Mutating a minibinder against a luciferase-like domain-containing protein

The target, a luciferase-like domain-containing protein: MDSPGLPKPAQSKVPVLIGGQGATRTPRLAARYADEFNMPFASPEDSERQFGRVREAAEAIGRKGDDLVYSNALVVCVGKDDAEVARRAAAIGREVAELKENGLAGSPAEVVEKIGRYAEAGASRLYLQMLDLNDLDHLELISSQVQAQLG

The starting binder, 63 residues long: MKSYIMLEYKSKDSSDSSESSKVKDAPVDLADSAEEIMEKVFKKLGVDKEKVKGTLWLIFDFK

The predicted pose of the binder on its target:
Amino acid sequence: MDSPGLPKPAQSKVPVLIGGQGATRTPRLAARYADEFNMPFASPEDSERQFGRVREAAEAIGRKGDDLVYSNALVVCVGKDDAEVARRAAAIGREVAELKENGLAGSPAEVVEKIGRYAEAGASRLYLQMLDLNDLDHLELISSQVQAQLG
Amino acid sequence: MKSYIMLEYKSKDSSDSSESSKVKDAPVDLADSAEEIMEKVFKKLGVDKEKVKGTLWLIFDFK
């Protein structure tokens, strides 16, 4: 799956985004070529390990690990209660348990807390995927009760 | 913290499985209501929401 925010090929200073869960080749490529490394659809713990691999690969070639931006891509299903979370997950064909592990599923407070865990793991940018484009109540809930608490 | 939206979309009428999704940034104010946000997204992109399908990406940038 391609990462969001693909580089713009028409500019000489286009930021390069590399991402993936592979343990060897992808961290080496990111350390050498990327401005941003994205860990897609993974837990904070797996993300911390992968970010660590990229940092180590960068240091091995004389690049500071913090020279890169570290980011995550995460499917999001926020709800006021468990039934609403389950309904939204079902509507997009996803399992709540999987999203609680490798995505963002739960109440606004639970989601805000988990976003903090990704930040603690090393992320400074998150790409939240809303797979149901027509669920305006979901967007409203995220903007008013998740985004508002982060900034 | 900066927040913005990207829309990943393609035509609802496409029967061509090789048609690629388009991804476009929509700098909108996430303090607006959801209806206003989506209206501005589709207006800024020049896209008829009734003719496309896709997914919304909300980006939270902590730097």

The site comprised a target strand, R125 to M130, and the loops and helices beside it. The binder's third strand paired with it through backbone hydrogen bonds, while the binder's helix lay against target L136, L139 and E140. Residues numbered above 63 always belong to the target. All structures and mutational effects here were inferred from computed predictions, and none was measured.

1. The first step was L58I, in the binder's third strand, where leucine paired with the backbone of target L128 and touched L139. Predicted binding was essentially unchanged, and leucine stayed. Isoleucine kept both contacts and added I142, so a similar aliphatic side chain seemed to serve about equally.

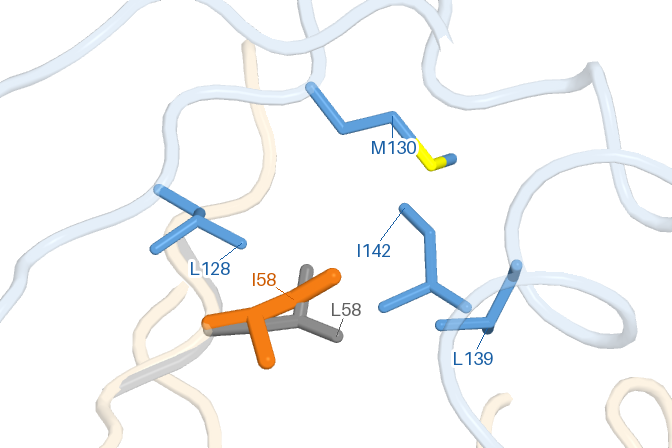
L58I near target L128, M130, L139 and I142, with the old side chain gray, the new one orange and target residues blue. Throughout, dashed lines are the polar contacts of just the one model drawn; some don't hold up in repeat predictions, and the text doesn't count them.

2. I37V shortened a binder helix residue resting on target L139. The predicted effect was strongly negative. Valine still reached L139, so the contacts offered little explanation; the missing carbon may have mattered to the binder's own packing.

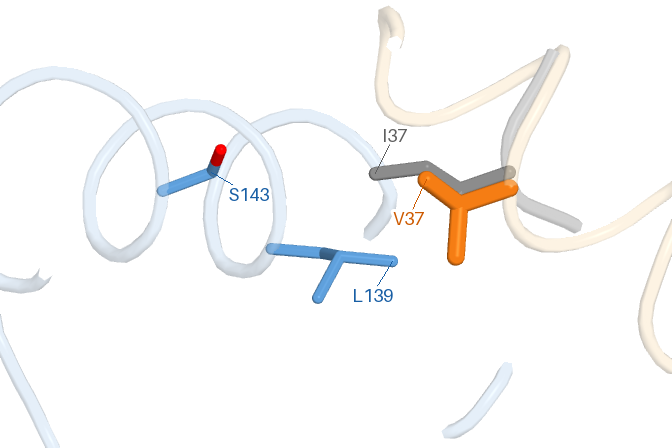
I37V with target L139 and S143.

3. F60H/K63Q changed the binder's C-terminal end. F60 had paired with the backbone of target L126 and packed against I115, L128, Q147 and L150, while K63 touched S124. Predicted binding was stronger, and this became the best design so far. Histidine kept the pairing and the L150 contact, gave up I115 and L128, and hydrogen-bonded to Q147; Q63 only grazed S124. A polar ring may have suited this partly polar spot, but neither mutation was tested alone.

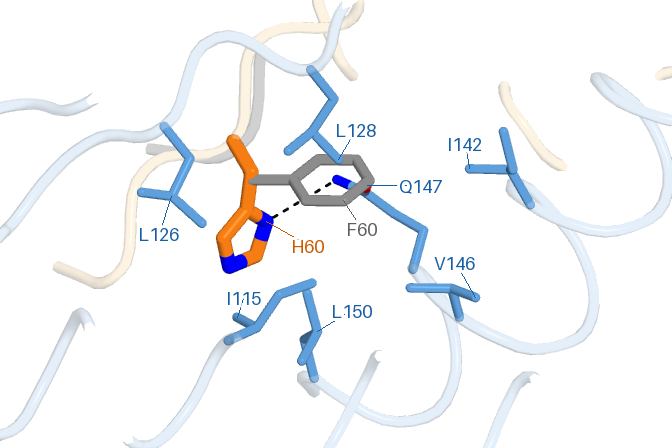
F60H among target I115, L126, L128, Q147 and L150.

4. A34V enlarged a binder helix residue that lay against target L136, L139 and E140, with a backbone hydrogen bond to E140. The variant was predicted to bind much worse. No reliable complex emerged, plausibly because a branched side chain could not fit where the helices met so closely.

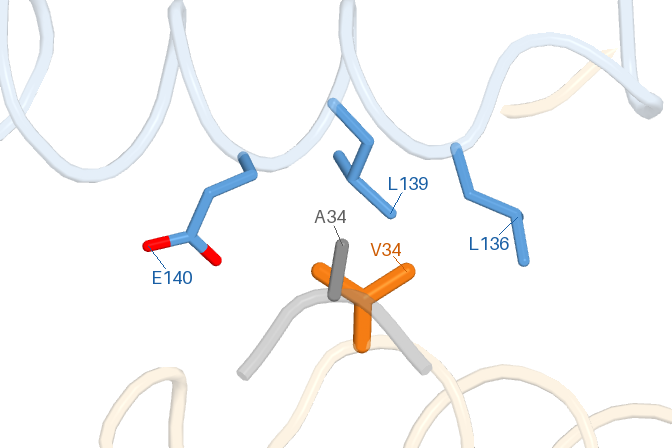
A34V facing target L136, L139 and E140.

5. E8K/S33T altered two peripheral binder residues: E8 in the first strand brushed target Q129, and S33 in a loop brushed E140. Predicted binding was far weaker. K8 made no lasting target contact, T33 remained marginal, and binder M6 lost target Y127. These small shifts did not readily account for so large a drop.

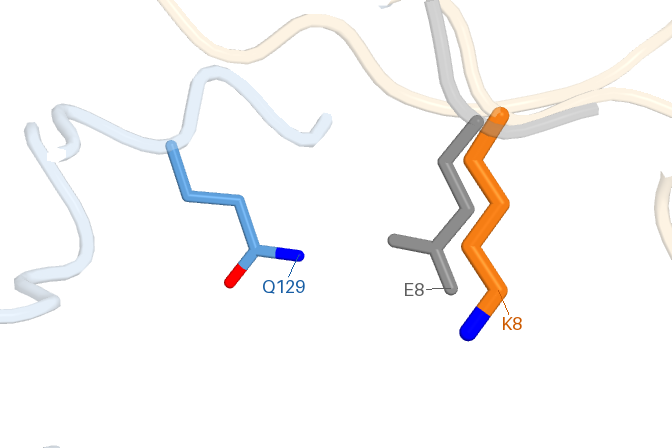
E8K beside target Q129.

6. L58F put an aromatic ring at a binder position that now touched target Q147 and still paired with L128. The predicted effect was negative. Phenylalanine kept those contacts and added M130, L139, I142 and S143. Touching more did not mean fitting better, and the ring may have crowded the space between target strand and helix.

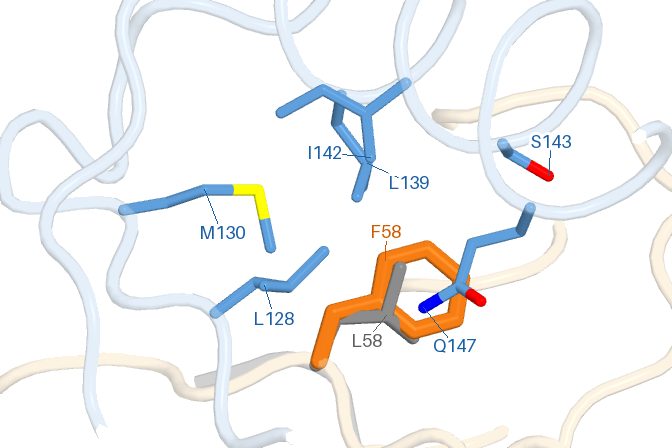
L58F among target L128, M130, L139, I142, S143 and Q147.

7. M6F/L58A replaced binder M6, which lay on target Y127 from the first strand, and L58, which contacted L128 and Q147. This pair was predicted to bind far worse. F6 still met Y127, but A58 retained only the backbone pairing. A cavity at 58 was a likely cause, though M6F could have contributed.

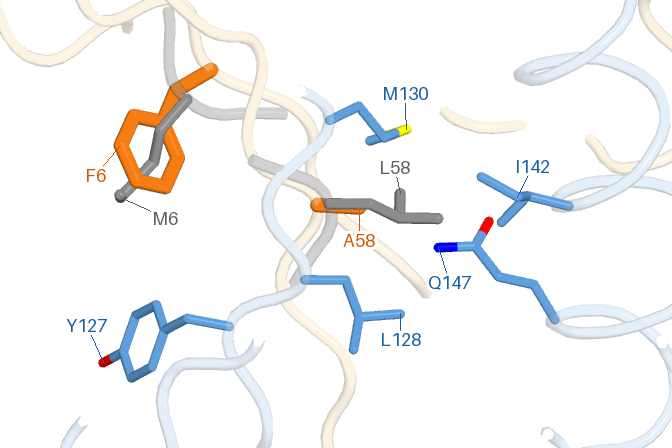
L58A and M6F with target Y127, L128, M130, I142 and Q147.

8. L56D/L58F changed two leucines of the binder's pairing strand. L56 had bonded to the backbone of target M130 and packed against M130 and L133; L58 contacted L128 and Q147. Predicted binding was much weaker, with no dependable docking. Since L58F alone had been less damaging, aspartate probably added the cost of a charge among hydrophobic side chains.

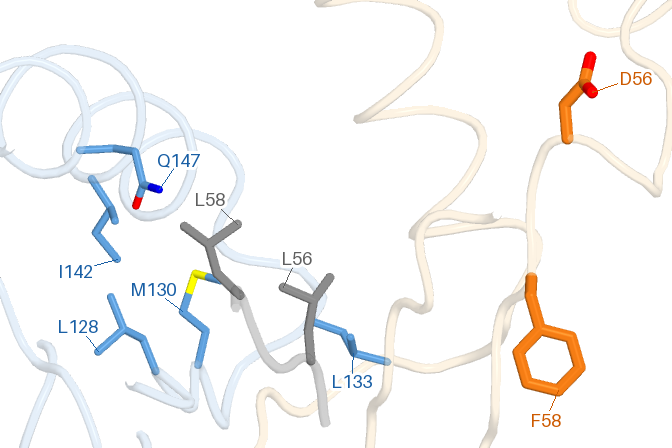
L56D/L58F laid onto the earlier design's pose, with target L128, M130, L133, I142 and Q147.

9. T55S removed a methyl group near the start of that binder strand. Threonine had hydrogen-bonded to target Q129 and the M130 backbone, and touched L131. The variant was predicted to bind better and became the best design so far. Serine kept the Q129 bond and packed against that residue, giving up the other two. Binder L56 regained target L139 and W57 regained L128, suggesting that the smaller residue let the strand settle more snugly.

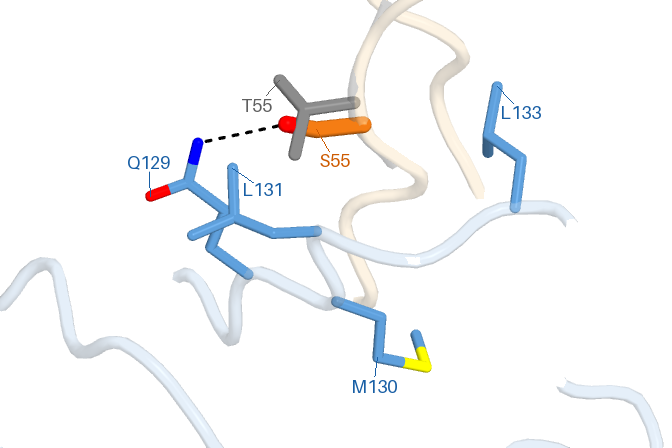
T55S with target Q129, M130, L131 and L133.

10. W57T replaced the binder tryptophan that spanned target A73, Y127, L128 and Q129. The predicted effect was strongly negative, and the complex could not be modelled with confidence. Threonine suits strands, but presumably covered too little of this broad patch.

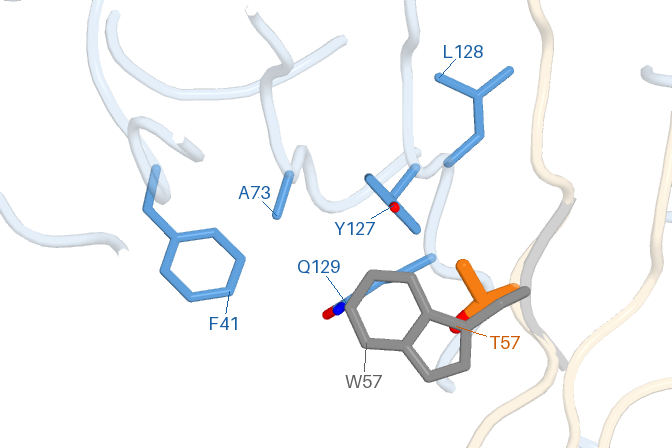
W57T with target F41, A73, Y127, L128 and Q129.

11. K49R exchanged one basic residue for another in a binder loop, where lysine hydrogen-bonded to target N134. Despite the conserved charge, predicted binding was far weaker. Arginine bonded to the L133 backbone instead. Its bulkier tip may have fitted this loop poorly, although the switch hardly explained the size of the loss.

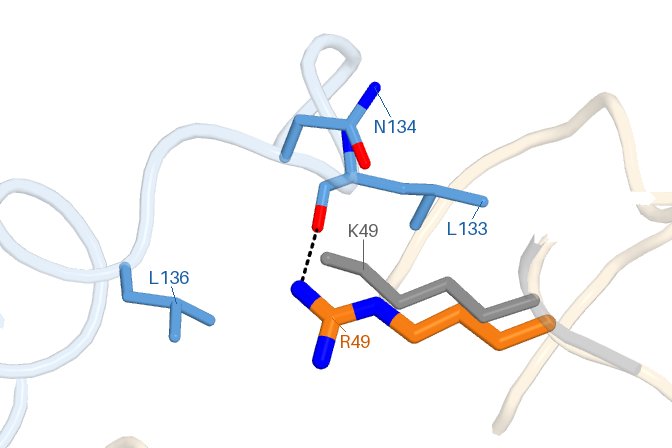
K49R near target L133, N134 and L136.

12. K10Y/I59V combined mutations in the binder's first and third strands. K10 had no persistent target contact, whereas I59 lay on target R125 and Y127. The predicted effect was about neutral, and neither was carried forward. Y10 stayed off the interface, and valine, also β-branched, preserved both of isoleucine's contacts.

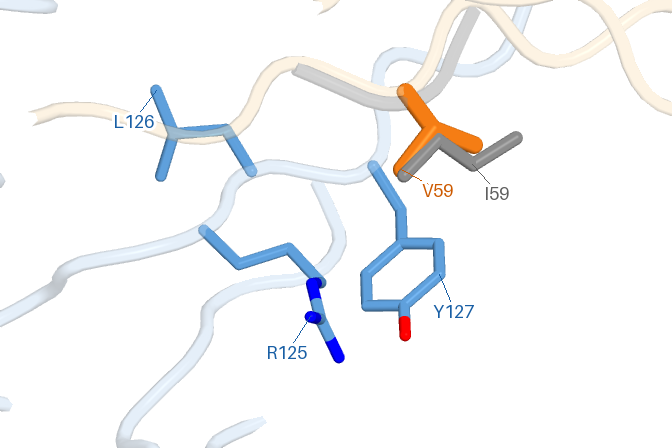
I59V with target R125, L126 and Y127.

13. M38Y replaced a binder helix methionine that touched target L136. The design was predicted to bind worse. Tyrosine packed against L133, L136 and L139 and hydrogen-bonded to the L133 backbone, but binder L7 lost its contact with L133. The rigid ring may have displaced packing that flexible methionine allowed.

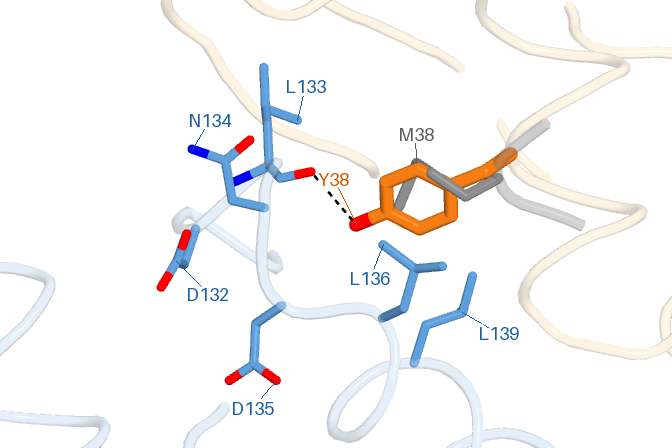
M38Y near target L133, N134, L136 and L139.

14. S3R/W57T changed binder S3, a first-strand residue hydrogen-bonded to target Q147, along with the tryptophan covering A73 and Y127 to Q129. Predicted binding was much weaker, and no trustworthy arrangement was found. W57T alone had done the same, so little could be learned about arginine.

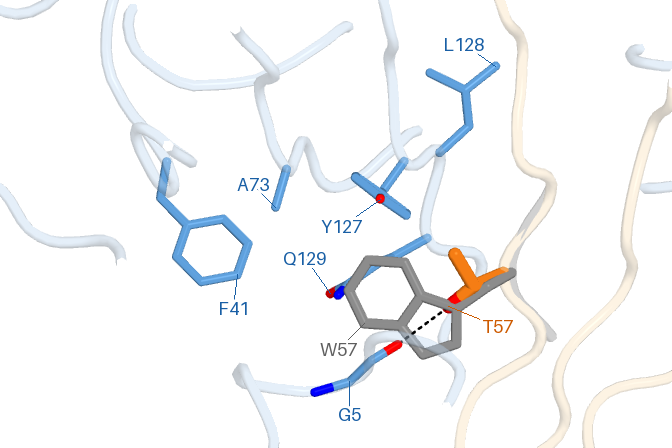
W57T with target F41, A73 and Y127 to Q129.

15. P27L/W57T paired that same tryptophan mutation with one at a binder loop proline lacking steady target contact. The predicted effect was negative, though milder than for W57T alone. T57 touched only target Y127 and Q129, and binder S3 and S55 lost their hydrogen bonds to Q147 and Q129. L27 stayed off the interface, leaving its apparent softening of the loss unexplained.

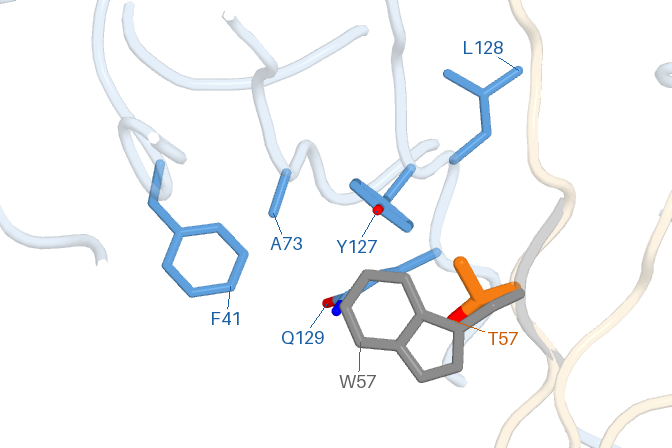
W57T shown against target A73, Y127, L128 and Q129.

16. W57V/L58M altered neighbouring binder residues: the tryptophan on target A73 and Y127 to Q129, and the leucine now packed against L128 and Q147. This variant was predicted to bind far worse. Methionine kept leucine's contacts and added I142, but valine reached only Y127, and binder S55 lost Q129. Removing the indole was the likelier cause, though the two mutations were not separated.

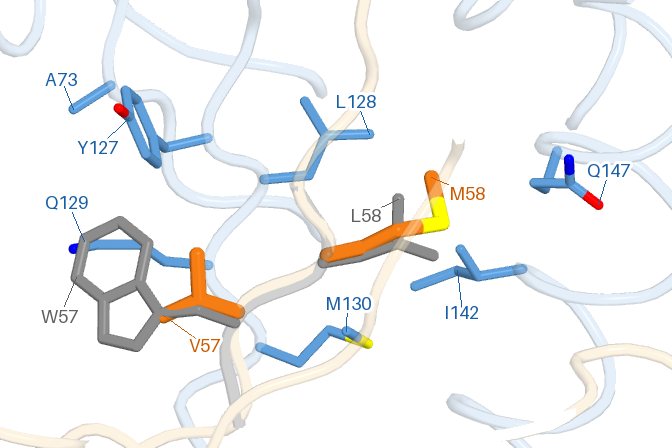
L58M and W57V with target A73, Y127, L128, Q129, I142 and Q147.

17. A31D/L58I added a charge at a binder loop position with no regular target contact and replaced the leucine on target L128 and Q147. Predicted binding was weaker. D31 formed no lasting contact, I58 traded packing on L128 for I142, and binder S3 lost Q147. L58I had been neutral in the starting design, so either aspartate or the changed background could have been responsible.

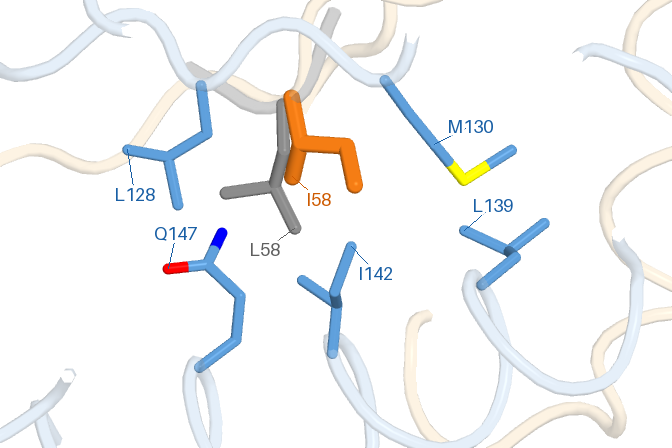
L58I with target L128, M130, L139, I142 and Q147.

The best design overall came from step 9 and carried T55S/F60H/K63Q. It was predicted to bind far better than the starting binder, with a confidently modelled interface.

Its sequence: MKSYIMLEYKSKDSSDSSESSKVKDAPVDLADSAEEIMEKVFKKLGVDKEKVKGSLWLIHDFQ

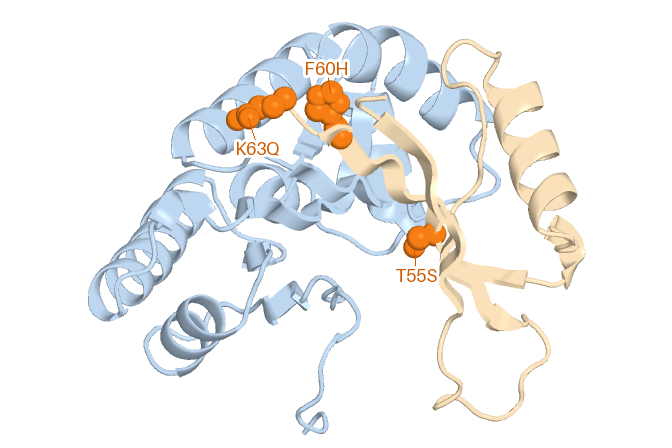
The whole final complex, with the target pale blue, the binder pale orange and side chains that differ from the start as orange spheres.

For this target, the predictions favored a binder strand pairing through residues 56, 58, 60 and 62 with target M130, L128, L126 and S124. Along it they favored a small hydroxyl residue at 55 for Q129, leucine at 56 for M130 and L139, tryptophan at 57 across A73 and Y127 to Q129, and a medium aliphatic residue at 58. Histidine at 60, introduced alongside Q63, ended up touching L150 and bonding to the G151 backbone. Binder D61's salt bridge to R125 and F62's packing near I115 completed the strand's contacts but were never varied.

Away from the strand, the predictions preferred binder A34, I37 and M38 against the target helix bearing L136 and L139, and K49 toward N134. They argued against shrinking 57 or 37, enlarging 34, arginine at 49, rings at 38 or 58 and, less certainly, alanine at 58 or a charge at 56. Extra contacts alone were a poor guide to predicted binding.